# Fitting a nanobody to a bacteriocin immunity protein

How can a binder cover exposed hydrophobic side chains while also accommodating the charges beside them? That is the problem posed by a helical face of this bacteriocin immunity protein from Lactobacillales. Every effect on binding described here comes from calculations on modelled structures, with no experiment behind it.

Target sequence: MMESQKAEEMMDQISQAYGDKEIQELPEVQKFLLVNAQLLEKTEACGLVATKICKEIALYAFSHQRSFPKALGELHSQLKHEAMKYDATAMAAILLPVWF

Starting nanobody: QVQLQESGGGLVQAGGSLRLSCAASGSTLSDSEATWYRQAPGKQREWVATMINPRVKFYASSVEGRFTLSRDNAKNTVYLQMNSLKPEDTAVYYCNLFTFDGRYWGQGTQVTVSS

Structure prediction before any mutation:
């Protein structure tokens, strides 16, 4: 897959999460999605962006166990393999289901 | 003080088009995230579309392919081009500007799509 095609797919995945009704009520989540969308557009650094998003989602999950949005879990699932290729040594910070 | 004025709403038949405008004063649009929301009577506010910059635009699945965001920095105005309108698009449309110092809302413009 060409890097630009991966970046377009990743942008669509971020957009789908951003449009989720629960996420639309969470300014903190909206902010980190938009910051990373801008980074992805500027750099097309899919591995870096996937890692940053997955880390933010994992951190959010630790602090919001009872109110974790399903759409964030879906985004994490969509991005985790690209994040793993980029930084396999950060696996613990990226994985959700094991660490709850 | 940031002020937003929406315009361009009206009555249109299904399948028709409208272009909404959101003119900003007191802040520069090029440094801000612009969002459109809509609210039909008795329903919750619904996100429609967000533009971070001209190359990064997000759309709700219900409007993707039919609605297009753009902006004119010289006029400090964001546009929502709405094509192939459906009765389900009937709502008051609100412009929202997210800047470094806060969120600002317009008063809204009514869009009514008749069958």

Numbering runs sequentially along each chain rather than by an antibody scheme. The site mixes largely nonpolar target residues (Met11, Ile14, Tyr18, Leu34, Ala37) with charged ones (Glu25, Lys31, Glu41). The nanobody meets it with its CDR loops and with framework residues Tyr37, Arg45 and Trp47. Each trial applies mutations to the running best, initially the starting nanobody, and is judged against it.

## CDR2 and the hydrophobic patch

Trial 1. How do T50L and F58T together change affinity for the target?

Prediction: They probably lower it sharply. In CDR2, Thr50 rests against target Tyr18, while Phe58 covers target Met11, Ile14, Ser15, Tyr18, Leu34 and Ala37. The variant has no reliable pose. A small threonine plausibly leaves that broad patch uncovered, although the bulkier Leu50 may share the blame.

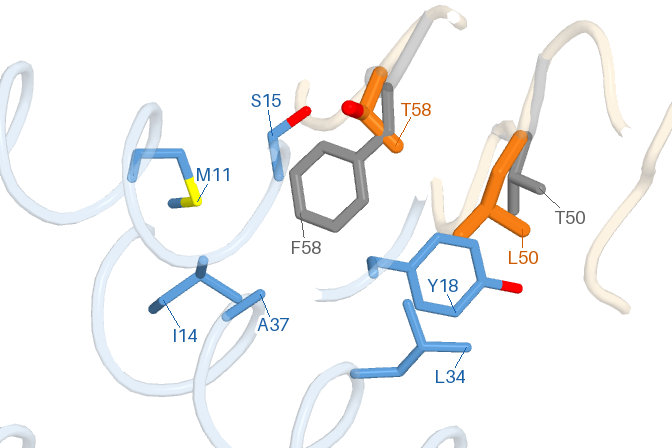
F58T and T50L overlaid on the earlier pose near target Met11, Tyr18 and Leu34, with old side chains gray, new ones orange and target residues blue. The close-ups each come from a single predicted structure, whose polar contacts are dashed; the text goes by what most predictions agree on, which may be fewer bonds.

Trial 2. Say the binder carries F58W and T99E. Gain, loss, or no real change in binding?

Prediction: A large gain, and both mutations enter the running best. Trp58 keeps the phenylalanine's contacts except target Leu34, while Glu99 in CDR3 only grazes target Lys31. Binder Tyr37, Val56 and Phe98 gain packing against target Gln24, Met11 and Pro27, respectively. The broader indole ring may suit the patch, but this pair does not isolate its effect.

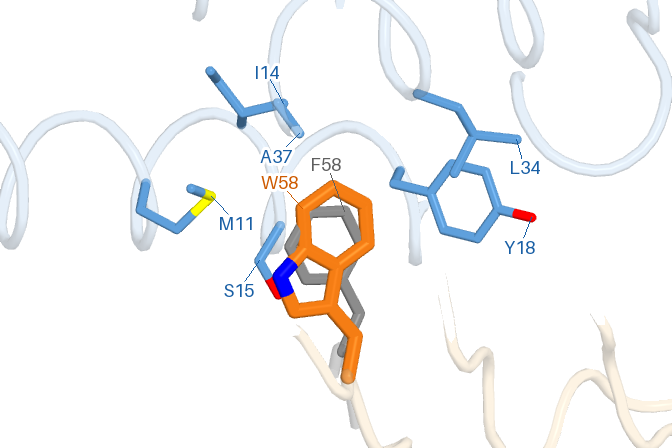
F58W beside target Met11, Ile14, Ser15, Tyr18, Leu34 and Ala37.

## CDR3 and its partners in CDR2

Trial 3. Does the N53S/R103D variant hold onto the target as well as the running best?

Prediction: No, it holds on far less well. Asn53 in CDR2 only brushes target Gln38 and Glu41, but Arg103 in CDR3 hydrogen-bonds to target Tyr18 and Gln30. No dependable pose emerges. Aspartate lacks arginine's reach and hydrogen-bond donors, which may be the larger problem.

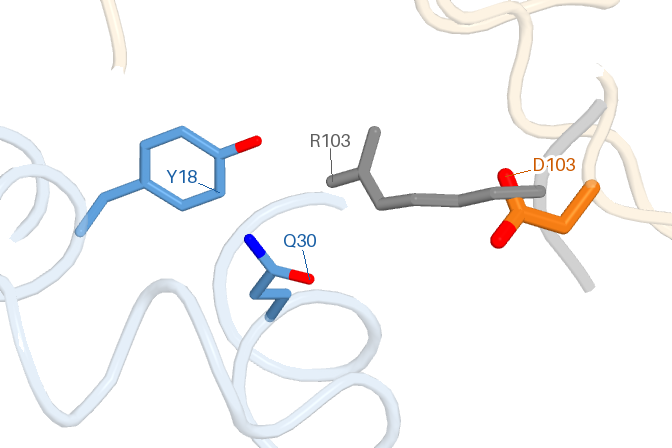
R103D overlaid on the earlier pose near target Tyr18 and Gln30.

Trial 4. True or false: T50M with F98Y strengthens binding.

Prediction: False; binding gets much weaker. Binder Phe98 lies against target Pro27, Gln30, Lys31 and Leu34, and binder Thr50 against Tyr18. The variant cannot be placed with confidence. Tyrosine's hydroxyl may lack a partner here, or methionine may crowd Tyr18.

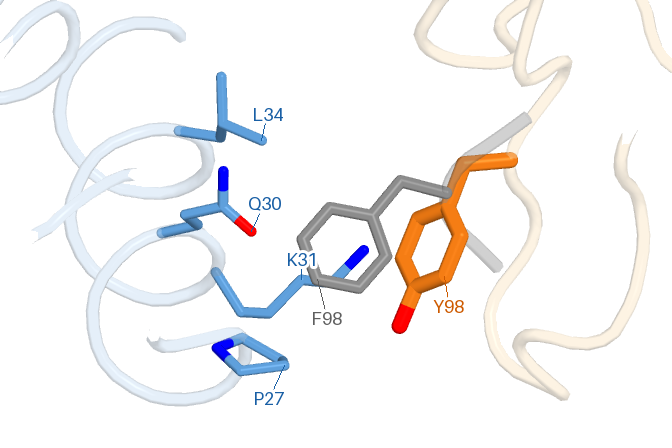
F98Y overlaid on the earlier pose near target Pro27, Gln30, Lys31 and Leu34.

Trial 5. Is the F98D/R103I variant a stronger binder?

Prediction: No, it is far weaker. Aspartate puts a charge where the binder's ring meets target Pro27 and Leu34, and isoleucine cannot reproduce arginine's hydrogen bonds to target Tyr18 and Gln30. Either mismatch could explain why the modelled pose is uncertain.

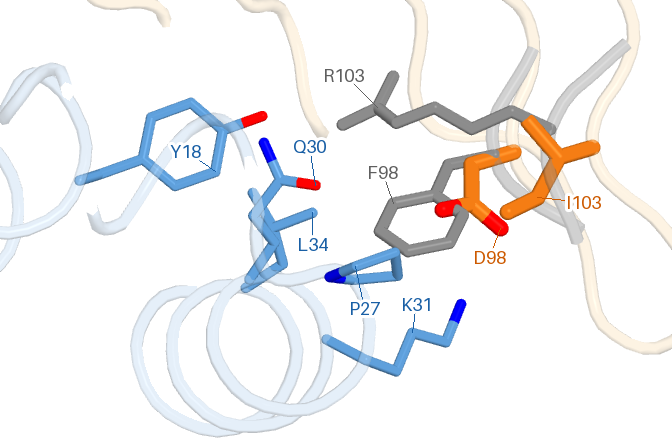
F98D and R103I overlaid on the earlier pose near target Tyr18, Pro27, Gln30 and Leu34.

## The charged edges

Trial 6. How do R55K and E99T change affinity?

Prediction: They probably raise it, and this variant becomes the running best. Lys55 in CDR2 keeps arginine's packing and salt bridge with target Glu41, and the restored Thr99 just skims target Lys31. Binder Asn53 gains a hydrogen bond to Glu41, while binder Phe98 loses its contact with Gln30 and Arg103 its bond to Tyr18. Lysine may let Asn53 share the glutamate, though these mixed changes do not fully explain the gain.

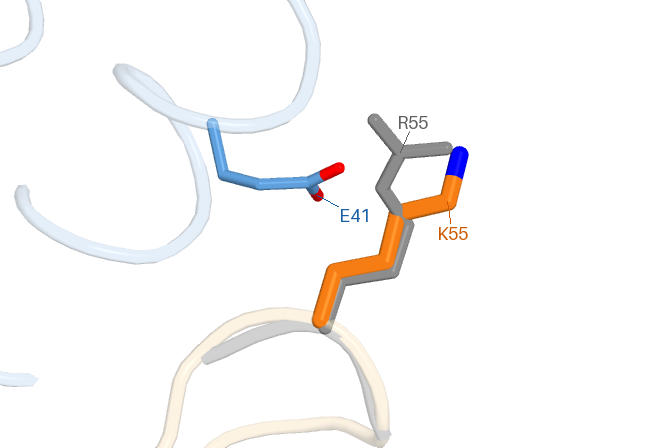
R55K beside target Glu41.

Trial 7. Say E33I and N53S go into the binder. Gain, loss, or no real change?

Prediction: A large loss. Glu33 in CDR1 pairs with target Lys31 and touches Leu34; isoleucine keeps Leu34 and adds Gln38 but cannot form the salt bridge. Ser53 touches target Glu41 without asparagine's hydrogen bond. Binder Arg45 also loses its salt bridge to target Glu25, and Thr50 its packing and hydrogen bond with Tyr18. The added nonpolar contact apparently cannot compensate.

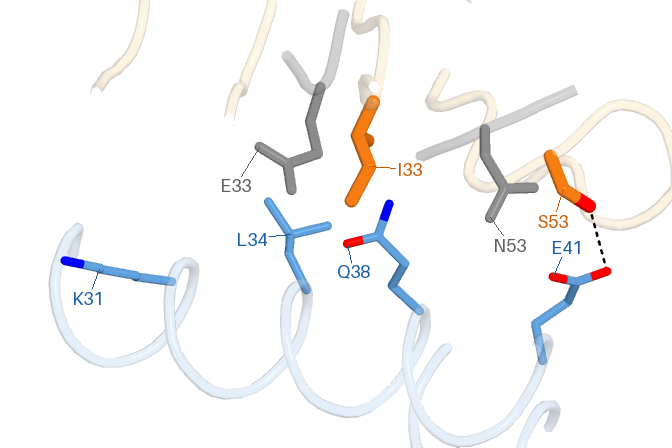
E33I and N53S beside target Lys31, Leu34, Gln38 and Glu41.

## Around target Lys31 and Leu34

Trial 8. Does the E33I/F98L variant hold on as well as the running best?

Prediction: No, its hold is much weaker. Ile33 again trades the salt bridge with target Lys31 for contact with Gln38. Leu98 reaches target Lys31 and Leu34 but misses Pro27. Some packing appears elsewhere, yet the Arg45 salt bridge goes, as do hydrogen bonds from binder Tyr37 to target Gln24 and binder Thr50 to target Tyr18.

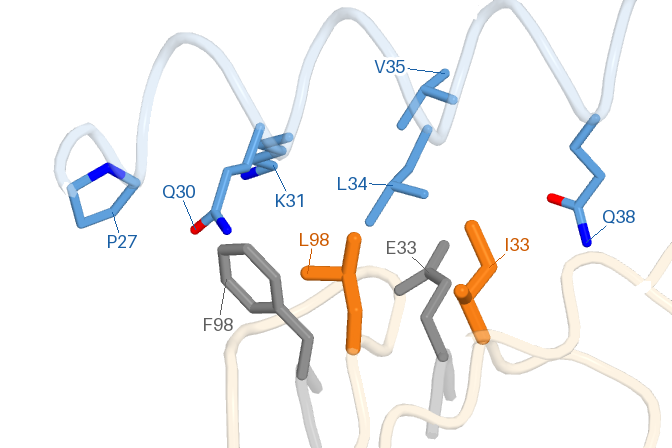
F98L and E33I beside target Pro27, Lys31, Leu34 and Gln38.

Trial 9. True or false: E33I with F98M strengthens binding.

Prediction: False; binding weakens greatly. Met98 keeps only target Leu34, giving up Pro27 and Lys31, so a flexible chain seems a poor substitute for a flat ring. Ile33 behaves as before, and the distant Arg45 bridge disappears again. All the Ile33 variants fare badly, which suggests that the acid matters, although each carries a second mutation.

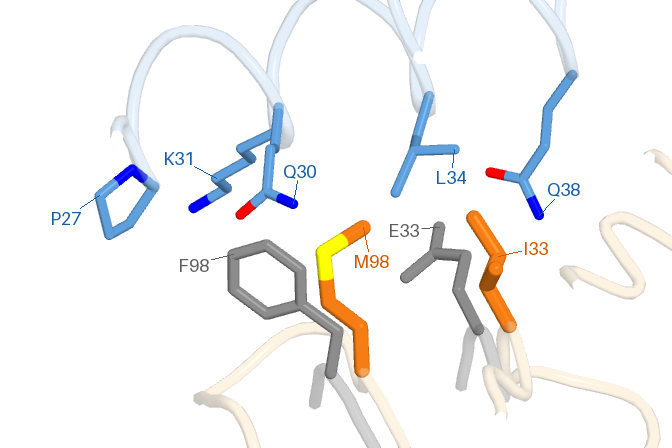
F98M and E33I beside target Pro27, Lys31, Leu34 and Gln38.

Trial 10. Is the F98L/D101Y variant a stronger binder?

Prediction: No, it is a much weaker one. Leu98 now only grazes target Leu34, and position 101 in CDR3 makes no lasting contact as aspartate or tyrosine. Binder Glu33 and Arg45 both lose their salt bridges despite being unchanged. The Phe98 ring may help seat the whole binder, or Tyr101 may disturb the loop.

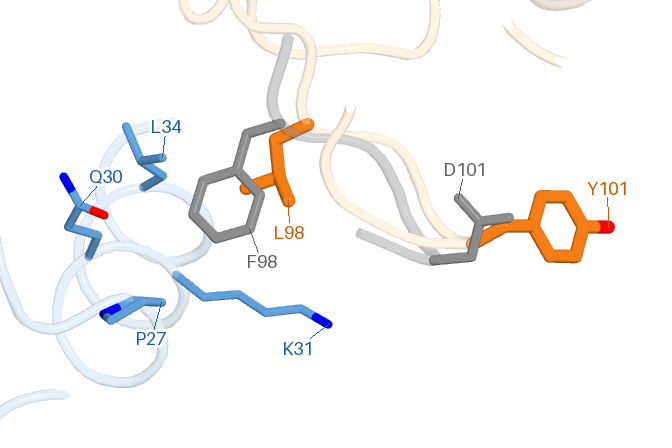
F98L and D101Y, with target Pro27, Gln30, Lys31 and Leu34.

## Target Glu41 and the CDR3 loop

Trial 11. How do K55R and D101Y change affinity?

Prediction: They probably lower it. Arg55 keeps the packing and salt bridge with target Glu41, and Tyr101 finds no steady partner. However, binder Asn53 loses its hydrogen bond to Glu41, and binder Val56 its contact with target Met11. The lost bond mirrors trial 6 and hints that lysine fits better, though Tyr101 could contribute.

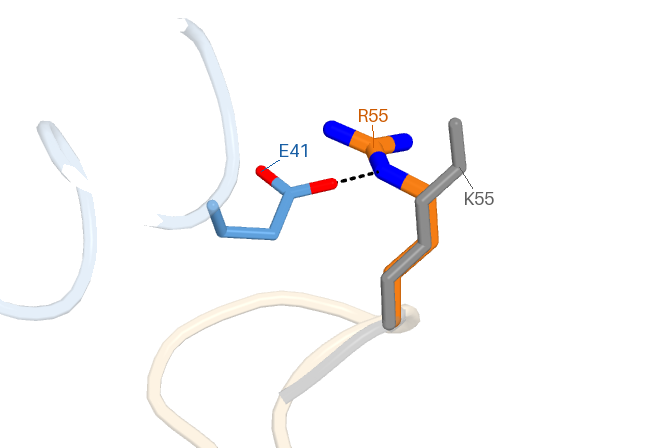
K55R beside target Glu41.

Trial 12. Say the binder takes D101Y and R103D. Gain, loss, or no real change?

Prediction: A large loss, with no trustworthy pose. Binder Asp101 has no steady contact to lose, whereas Arg103 hydrogen-bonds to target Gln30. As in trial 3, a short acid seems unable to replace the arginine, but an indirect effect of Tyr101 remains possible.

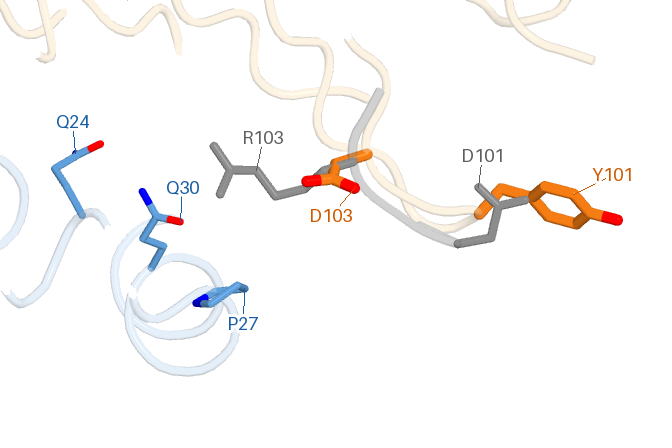
R103D and D101Y overlaid on the earlier pose near target Gln24, Pro27 and Gln30.

Trial 13. Does the N53D/V56R variant keep as good a hold on the target?

Prediction: No, it holds on far less well and has no convincing pose. Binder Asn53 hydrogen-bonds to target Glu41, which an aspartate would tend to repel. Binder Val56 touches both Met11 and Glu41; arginine complements the acid in principle, but may be too bulky and polar beside the methionine.

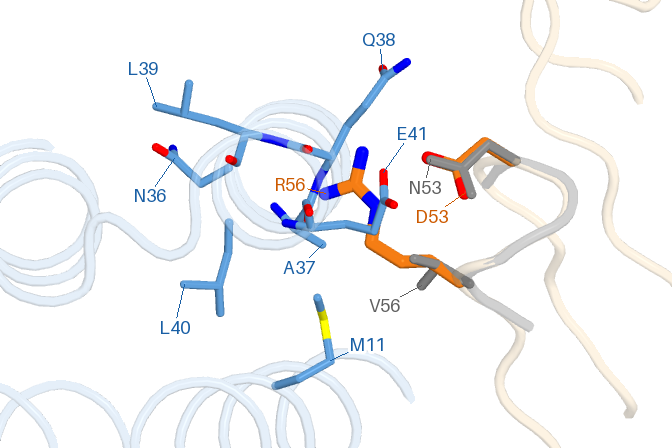
V56R and N53D overlaid on the earlier pose near target Met11, Gln38 and Glu41.

## The binder residues facing target Leu34

Trial 14. True or false: I52R with F98Y strengthens binding.

Prediction: False; binding gets much weaker, and the pose is unresolved. Ile52 in CDR2 sits against target Leu34 and Gln38, where arginine would bring a charge onto partly nonpolar surface. Tyr98 again adds a hydroxyl to the ring facing target Pro27, Lys31 and Leu34. Either could be responsible.

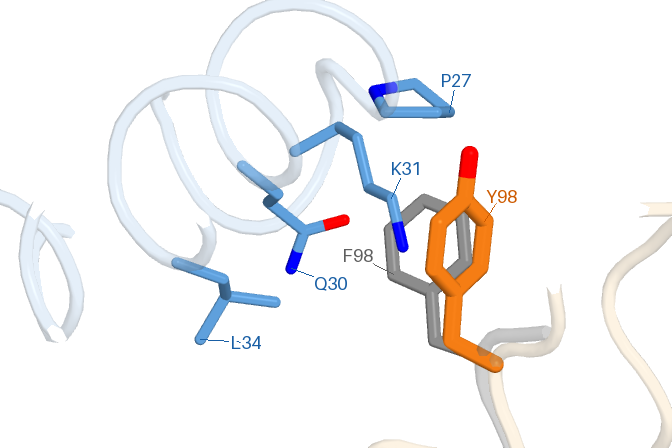
F98Y overlaid on the earlier pose near target Pro27, Gln30, Lys31 and Leu34.

Trial 15. Is the E33Y/V56L variant a stronger binder?

Prediction: No, it is far weaker. Tyrosine removes the charge that pairs with target Lys31 and adds bulk near Leu34. Leucine enlarges the side chain lying against target Met11 and Glu41. Without a reliable pose, lost charge pairing and crowding are both only possibilities.

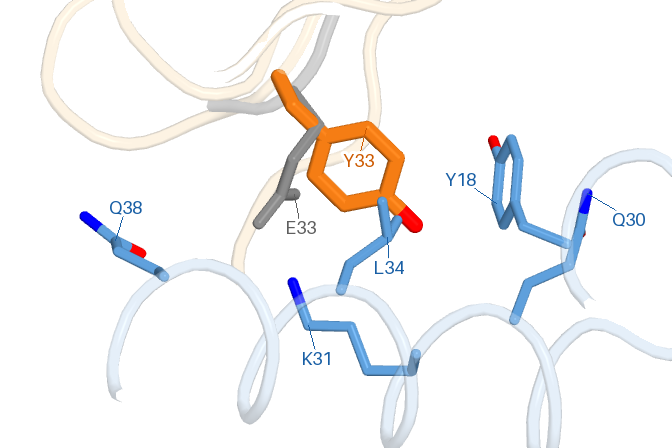
E33Y overlaid on the earlier pose near target Tyr18, Lys31, Leu34 and Gln38.

Trial 16. How do F98T and R103Y change affinity?

Prediction: They probably lower it greatly, leaving the pose in doubt. Threonine is likely too small to span target Pro27, Lys31 and Leu34, and a rigid tyrosine may not reach target Gln30 as arginine does.

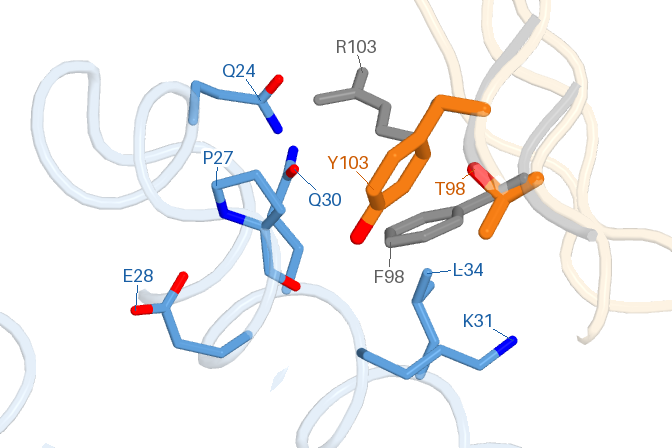
R103Y and F98T overlaid on the earlier pose near target Pro27, Gln30, Lys31 and Leu34.

## What this target asks of a binder

The best design overall comes from trial 6. It differs from the start only by F58W and R55K, has a confidently modelled interface, and is predicted to bind far better.

Final nanobody: QVQLQESGGGLVQAGGSLRLSCAASGSTLSDSEATWYRQAPGKQREWVATMINPKVKWYASSVEGRFTLSRDNAKNTVYLQMNSLKPEDTAVYYCNLFTFDGRYWGQGTQVTVSS

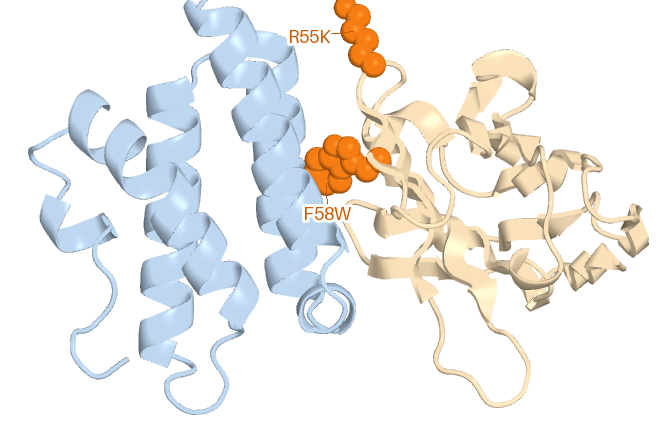
The whole final complex, with the target pale blue, the binder pale orange and the side chains that differ from the start as orange spheres.

The predictions favor two aromatic anchors: binder Trp58 over target Met11, Ile14, Ser15, Tyr18 and Ala37, and binder Phe98 over Pro27, Lys31 and Leu34. Between and beside them, they favor a small polar Thr50 at target Tyr18 and compact nonpolar Ile52 and Val56 at Leu34 and Met11.

The preferred design also matches the surrounding charges: binder Glu33 with target Lys31, Arg45 with Glu25, and Lys55, helped by Asn53, with Glu41. Binder Arg103 hydrogen-bonds to target Gln30. Framework Tyr37 and Trp47, never varied here, add contacts around target Gln24.

Because mutations come in pairs, single-position lessons remain inferences. The predictions argue against shrinking either anchor, adding polarity at 98, enlarging 50, 52 or 56, removing the charge at 33 or 103, and placing an acid beside target Glu41.